A binder for this site on a SPOR domain-containing protein from unclassified Flavobacteriales faces a mixed chemical problem: aromatic side chains on β-strands lie among lysines, glutamates and serines, so one surface must accommodate greasy, polar and charged groups. The binder here is a nanobody, and both chains are numbered sequentially rather than by an antibody scheme. Every structure and effect on binding is a model's presumably reasonable guess, and none has been measured.

Target: MRLIIISSVLLFNFLAISQENHTYVYYHNQRIDTLISQYQVLRKNEKISVFRILLSSNESPEKIQKIKKNYLNYYPLEIVEEIFEPPYFKAVTGAYLDKKNADKKKEEIKKKFKSCFVFQEDISIETFKQHHD

Starting nanobody: EVQLLESGGGLVQPGGSLRLSCAASGRPSRIFRMAWFRQAPGKERELVSEIDWRGNAYYADSVKGRFTISRDNSKNTLYLQMNSLKPEDTAVYYCNANVQEGGSQGEYWGQGTLVTVSS

The predicted pose of the binder on its target:
Amino acid sequence: MRLIIISSVLLFNFLAISQENHTYVYYHNQRIDTLISQYQVLRKNEKISVFRILLSSNESPEKIQKIKKNYLNYYPLEIVEEIFEPPYFKAVTGAYLDKKNADKKKEEIKKKFKSCFVFQEDISIETFKQHHD
Amino acid sequence: EVQLLESGGGLVQPGGSLRLSCAASGRPSRIFRMAWFRQAPGKERELVSEIDWRGNAYYADSVKGRFTISRDNSKNTLYLQMNSLKPEDTAVYYCNANVQEGGSQGEYWGQGTLVTVSS
């Protein structure tokens, strides 16, 4: 009777561990694929509040493209985004978490882009990563 | 050409209140940003508060909770409500704006208005 009880407990724990591990691996793989897809969707839709620099605003997209090219001649490793907010196209750069850093960069940029200013915007995590310090 | 005219400065006791106004003339196509700066004697000019075309406001840490920026788009007028004034708020206050003026973007400054906080 004592050996049977011990064997039953060991067999039950082994079966429970094996079933749990098999179920965990199955759900884990399918859950991982689902979580990766949901994470990718959340990251595409997730927003972060940052400070950015407006370089120029114009109704002409061609003038904004020229401003972007001119800026990138001075700052070739940086990114300039063209944003349309009717009726204006805007050339925008930077994605700073701290306004002081944005203001410091703006004062440097202002030497060449006299009318630039700092503003706040909610941007995607993907956009933020592109501007990563 | 846009012109900015500040008003509402004056002498006030500590703990008092003032409301500054900045009227923008010249009918810009759009005002993207308006701001209040201040400069105390012997110090560099500093940003006090700003508001953009989306209504987002910023406040310097030294004025948060005491000052409120607002604008009346129908009048192209910027306001700064200053409450609980302290002697260290003594400065010339300047209005600043970034505007669209037809095909070009410009930045403009007012002449300044003096605020003195003293007993």

Each step mutates the parent, the best nanobody so far. Mutated residues always belong to the nanobody, and the partners they contact belong to the target.

Step 1 changes CDR2 with Glu50 to Asp, Trp53 to Ile and Arg54 to Gly. Glu50 forms a salt bridge with target Lys99, Trp53 rests on Phe117 and Phe119, and Arg54 pairs with Glu85 and Glu121. The predicted effect is strongly negative, and the model cannot place the variant reliably. All three side chains shrink, probably sacrificing aromatic packing and charge pairing together.

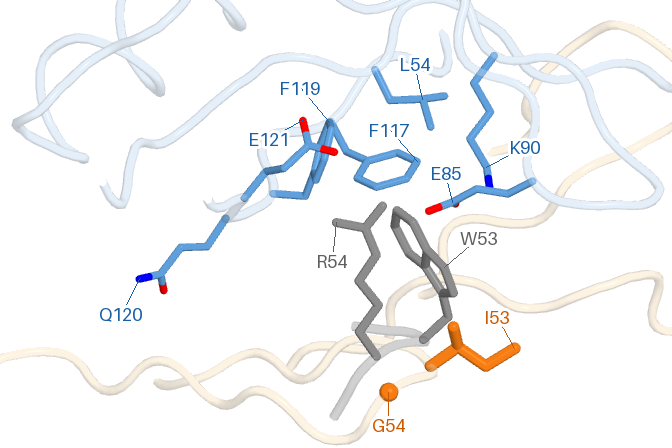
Trp53 to Ile and Arg54 to Gly, overlaid on the parent's pose near target Phe117, Phe119, Glu85 and Glu121, with old side chains gray, new ones orange and target residues blue. Throughout, dashed lines are the polar contacts of just the one model drawn; the text follows the consensus of the predictions, so the two can differ.

Step 2 makes one mutation in CDR3, Gln105 to Arg. The glutamine hydrogen-bonds to the backbone of target Ser57 and Ser115. This has a large negative predicted effect, leaving no trustworthy pose. A longer, charged side chain may fit poorly so close to the target backbone.

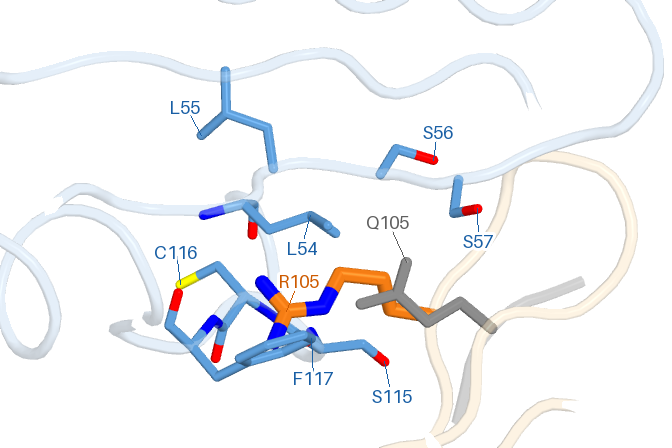
Gln105 to Arg, overlaid on the parent's pose beside target Ser57, Ser115 and Phe117.

Step 3 combines Asp52 to Ser, Arg54 to Asn and Tyr58 to Phe in CDR2. Asp52 grazes target Phe119 and Gln120, Arg54 holds the glutamates, and Tyr58 lies against Lys99. The predicted effect is negative. Ser52 only brushes Gln120 and Phe58 adds target Phe51, while Asn54 finds no stable partner and nanobody Trp53 leaves Phe117 and Phe119. The lost salt bridges and aromatic packing are plausible causes.

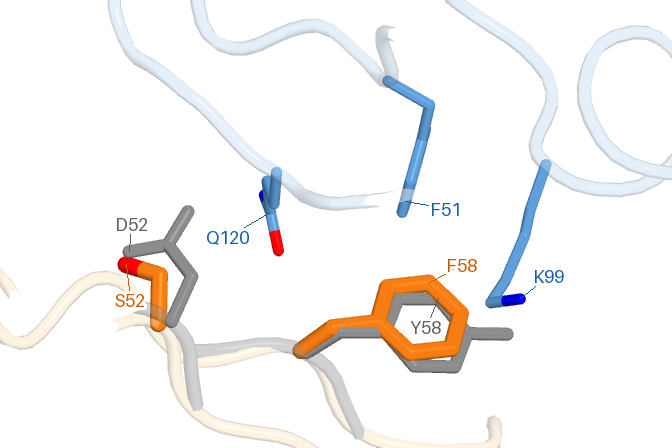
Tyr58 to Phe and Asp52 to Ser near target Phe51, Lys99 and Gln120, with the parent overlaid on the new pose.

In step 4, Phe32 to Tyr alters a CDR1 ring that sits against target Ser57, Lys90 and Phe117. The predicted effect is positive, and the variant becomes the parent. Tyr32 keeps that packing and hydrogen-bonds to Ser57, while nanobody Arg30 gains a bond to the Pro86 backbone. The hydroxyl appears to suit the polar edge of this aromatic patch.

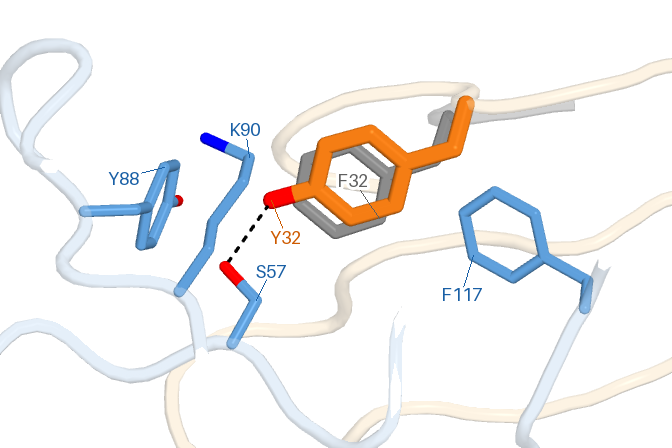
Phe32 to Tyr among target Ser57, Tyr88, Lys90 and Phe117.

Step 5 introduces Glu50 to Arg, Asp52 to Asn and, in CDR3, Gly102 to Asp. Glu50 pairs with target Lys99, Asp52 skims Phe119 and Gln120, and Gly102 has only slight contact with Tyr88. The prediction is sharply negative, with no dependable pose. Placing arginine opposite a lysine could turn attraction into repulsion, though the other mutations may contribute.

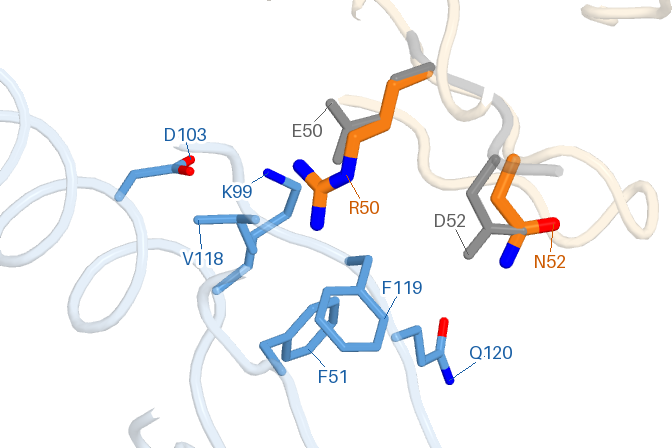
Glu50 to Arg and Asp52 to Asn, overlaid on the parent's pose near target Lys99, Phe119 and Gln120.

Step 6 brings together Arg30 to Tyr, Tyr32 to Thr and Glu107 to Asp. Arg30 contacts target Pro86 and Tyr88, close to the like charge of Lys90; Tyr32 covers Ser57, Lys90 and Phe117; and Glu107 in CDR3 pairs with Lys110. Again the predicted effect is strongly negative and the pose is uncertain. Threonine probably cannot replace the ring, and the shorter aspartate may fall short of Lys110.

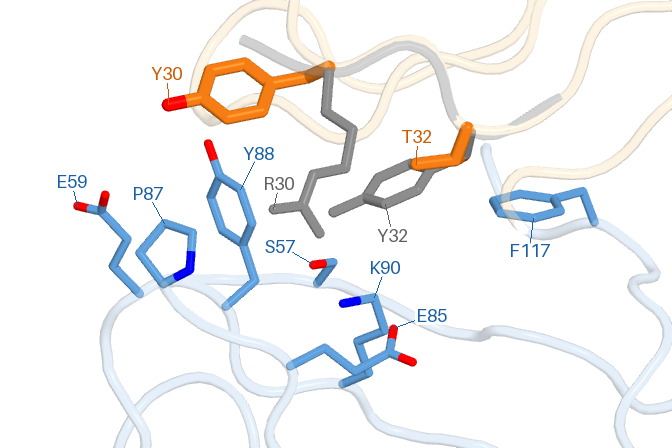
Arg30 to Tyr and Tyr32 to Thr, overlaid on the parent's pose near target Ser57, Tyr88, Lys90 and Phe117.

Step 7 tests Arg33 to Asn in CDR1 with Asn98 to Tyr and Gln105 to Leu in CDR3. Arg33 and Asn98 touch target Phe117, while Gln105 lies against Ser56 and Ser115 and bonds to the Ser57 and Ser115 backbone. The predicted effect is positive, and all three mutations carry forward. Asn33 adds a hydrogen bond to the Val118 backbone, Tyr98 bonds to Lys110, and both Tyr98 and Leu105 pack against Ser115 and Phe117. Leu105 retains the main-chain bond to Ser115, and nanobody Tyr32 gains a bond to Lys90. Fuller burial of Phe117 may outweigh the lost glutamine bonds, but no single mutation can take the credit.

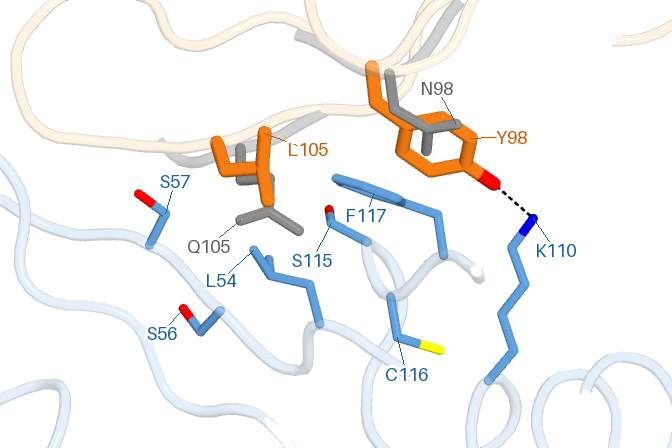
Gln105 to Leu and Asn98 to Tyr around target Lys110, Ser115 and Phe117.

Step 8 applies Tyr32 to Thr, Tyr98 to Arg and Gly106 to Pro. The tyrosines both contact target Phe117 and bond to Lys90 and Lys110 respectively, while Gly106 grazes Ser115. A large negative effect is predicted, and no reliable pose emerges. Removing both rings likely uncovers Phe117, and arginine would bring positive charge toward Lys110.

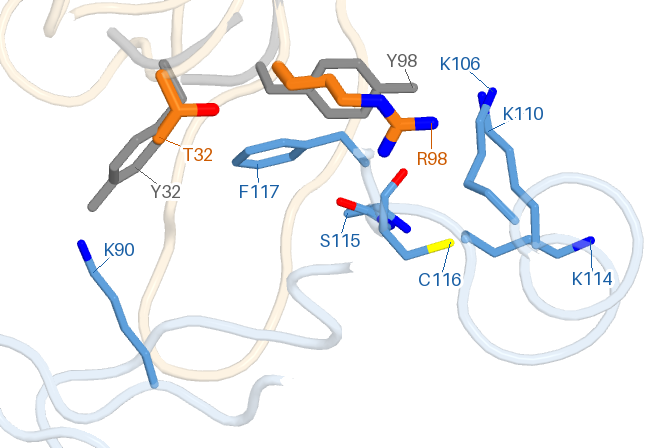
Tyr32 to Thr and Tyr98 to Arg, overlaid on the parent's pose near target Lys90, Lys110 and Phe117.

Step 9 stays within CDR3, with Tyr98 to Asn, Ser104 to Asp and Leu105 to Pro. Tyr98 and Leu105 cover target Ser115 and Phe117, whereas Ser104 has no lasting contact. The predicted effect is strongly negative. Asn98 keeps only Phe117, Asp104 makes no steady contact, and Pro105 merely brushes Lys114 and Ser115. Main-chain bonds from nanobody positions 103 and 105 disappear, suggesting that proline, which is rigid and lacks an amide hydrogen, disturbs the loop.

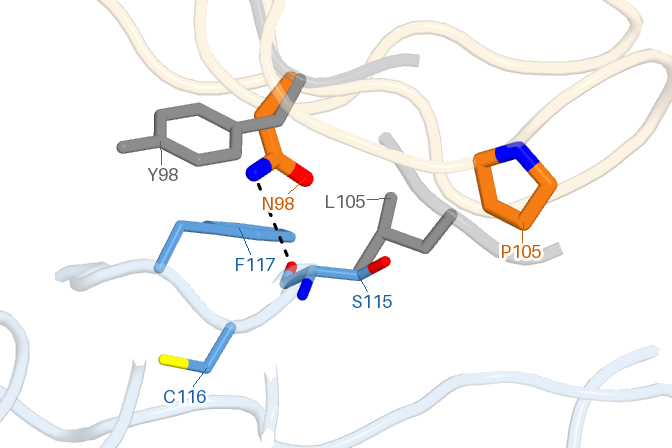
Leu105 to Pro and Tyr98 to Asn near target Ser115, Cys116 and Phe117, with the parent overlaid on the new pose.

Step 10 isolates Asp52 to Phe, at a position that scarcely touches target Gln120. The predicted effect is neutral, so the parent stands. Phe52 nestles against target Phe51, Lys99, Val118, Phe119 and Gln120, while nanobody Arg54 loses a bond to the Gln120 backbone. The ring evidently fits, and the contacts do not explain why it brings no gain.

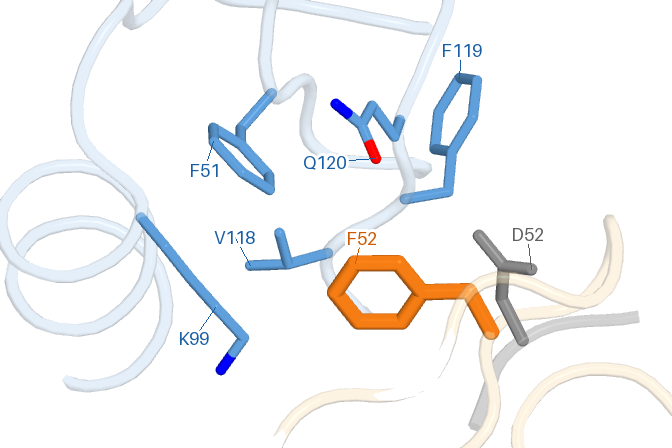
Asp52 to Phe among target Phe51, Lys99, Val118, Phe119 and Gln120.

Step 11 comprises Tyr32 to Phe, Trp53 to Tyr and Ser104 to Tyr. Tyr32 bonds to target Lys90 and touches Phe117, Trp53 spans Phe117 and Phe119, and Ser104 lacks a steady partner. The predicted effect is heavily negative, with no credible placement. Since the starting design has a pose with Phe32, the smaller ring at 53 or the added bulk at 104 probably contributes.

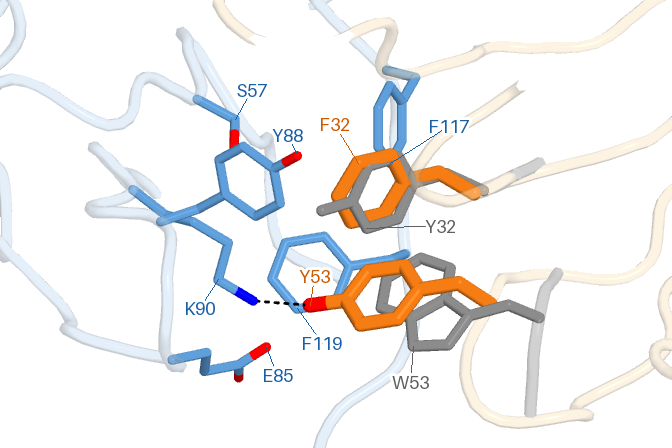
Trp53 to Tyr and Tyr32 to Phe near target Lys90, Phe117 and Phe119.

Step 12 alters CDR3 through Gln100 to Leu, Gly102 to His and Gly106 to Phe. Gln100 hydrogen-bonds to the side chain and backbone of target Ser57, the Gly102 backbone bonds to Tyr88, and Gly106 skims Ser115. Together they have a large negative predicted effect. Leu100 still packs on Ser57 and Tyr88 but cannot make the glutamine's bonds, His102 loses contact, and Phe106 gains nothing. This stretch seems to depend on polar bonds and perhaps on glycine's flexibility.

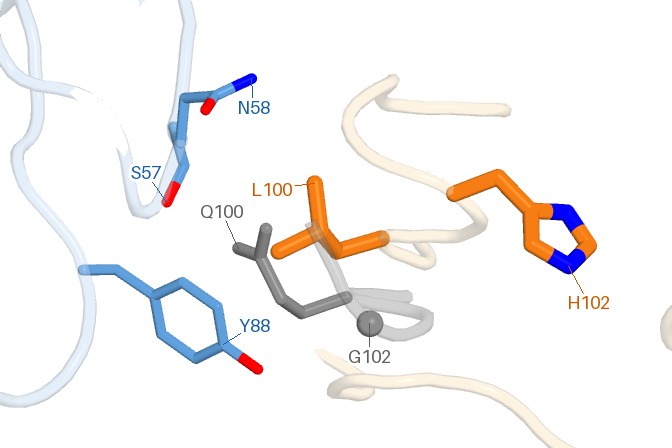
Gln100 to Leu and Gly102 to His beside target Ser57, Asn58 and Tyr88.

Step 13 joins Pro28 to Ile in CDR1 with Asp52 to Phe and Ser104 to Asp. Of the old residues, only Asp52 reaches the target with any consistency, grazing Gln120. The predicted effect is positive, making this the new parent. Phe52 sits as in step 10, Ile28 has no stable contact, and Asp104 brushes target Asn58. Nanobody Trp53 extends onto target Leu54, Glu85 and Lys90, although the Glu50 salt bridge and the Tyr98 bond to Lys110 are lost. Because Phe52 alone is neutral, the gain presumably needs at least one companion mutation, perhaps through loop shape or charge; the contacts leave this unresolved.

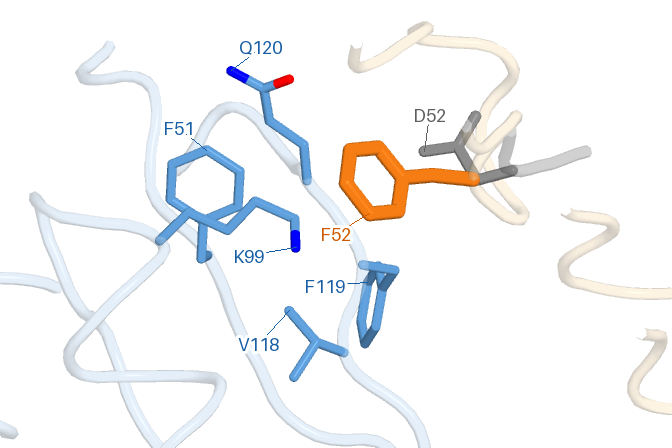
Asp52 to Phe beside target Phe51, Lys99, Val118, Phe119 and Gln120.

Step 14 makes Phe52 to Trp, Tyr58 to Trp and Tyr98 to Asp. Phe52 occupies the patch between target Phe51 and Phe119, Tyr58 leans on Lys99, and Tyr98 covers Ser115 and Phe117. The prediction is strongly negative. Both tryptophans keep similar partners, but Asp98 loses Ser115, nanobody Trp53 withdraws from target Leu54 and Glu85, and Tyr32 loses its bond to Lys90. Larger rings may displace CDR2, and a charged group may suit Phe117 poorly.

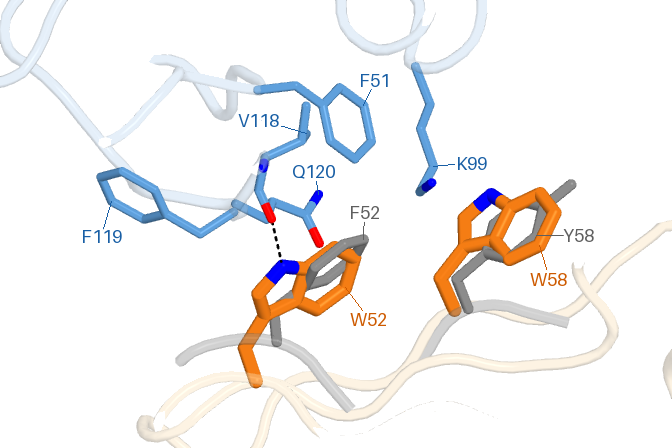
Phe52 to Trp and Tyr58 to Trp near target Phe51, Lys99 and Phe119.

Step 15 tests Tyr58 to Phe alone, where the tyrosine rests on target Lys99. The predicted effect is negligible, and the parent is retained. Phe58 keeps Lys99 and adds target Phe51, and nanobody Glu50 pairs with Lys99 again. The hydroxyl appears dispensable, which points to the other mutations as the likelier problem in step 3.

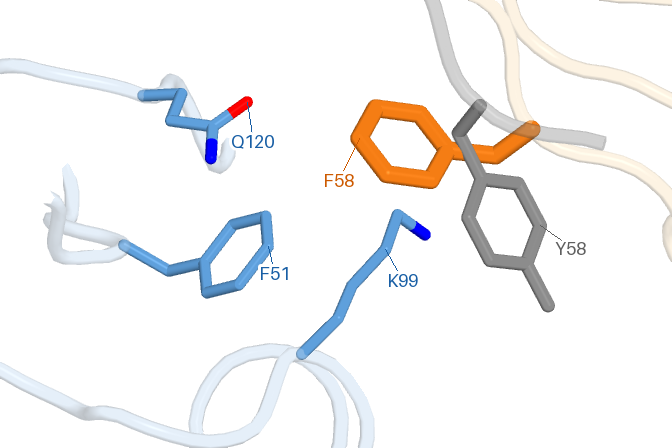
Tyr58 to Phe beside target Phe51, Lys99 and Gln120.

The best design is the product of step 13, carrying Pro28 to Ile, Phe32 to Tyr, Arg33 to Asn, Asp52 to Phe, Asn98 to Tyr, Ser104 to Asp and Gln105 to Leu. Its predicted improvement over the start is large, and its interface is modelled with confidence.

Final nanobody: EVQLLESGGGLVQPGGSLRLSCAASGRISRIYNMAWFRQAPGKERELVSEIFWRGNAYYADSVKGRFTISRDNSKNTLYLQMNSLKPEDTAVYYCNAYVQEGGDLGEYWGQGTLVTVSS

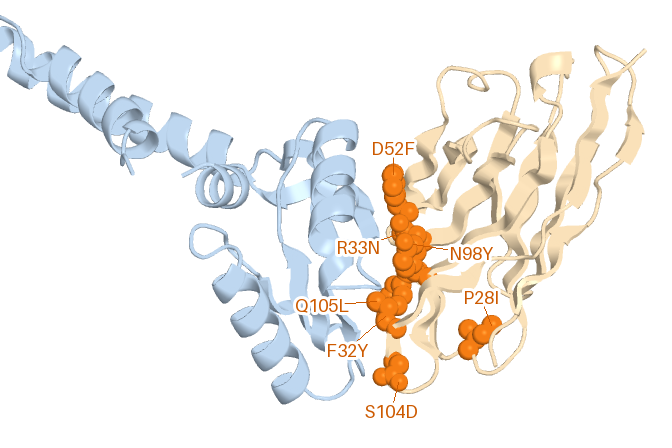
The final complex, with the target pale blue, the nanobody pale orange and side chains that differ from the start as orange spheres.

The predictions favor a binder that surrounds target Phe117 and Phe119 with rings and nonpolar side chains while satisfying the polar rim. On the nanobody, that means tyrosines at 32 and 98, tryptophan at 53 and leucine at 105, with Asn33 bonding to the target backbone. Phenylalanine fits at 52 without helping by itself, and either tyrosine or phenylalanine serves at 58. At the rim, the favored design keeps Arg54 opposite Glu85 and Glu121, Glu107 opposite Lys110, Gln100 bonded to Ser57, and main-chain bonds from Gly102, Gly103 and Leu105. Arginine at 105 is disfavored even alone. On the weaker evidence of combined mutations, the predictions also argue against shrinking the rings around Phe117, removing Arg54, facing target lysines with arginine at 50 or 98, and putting proline or bulky replacements for glycine into CDR3.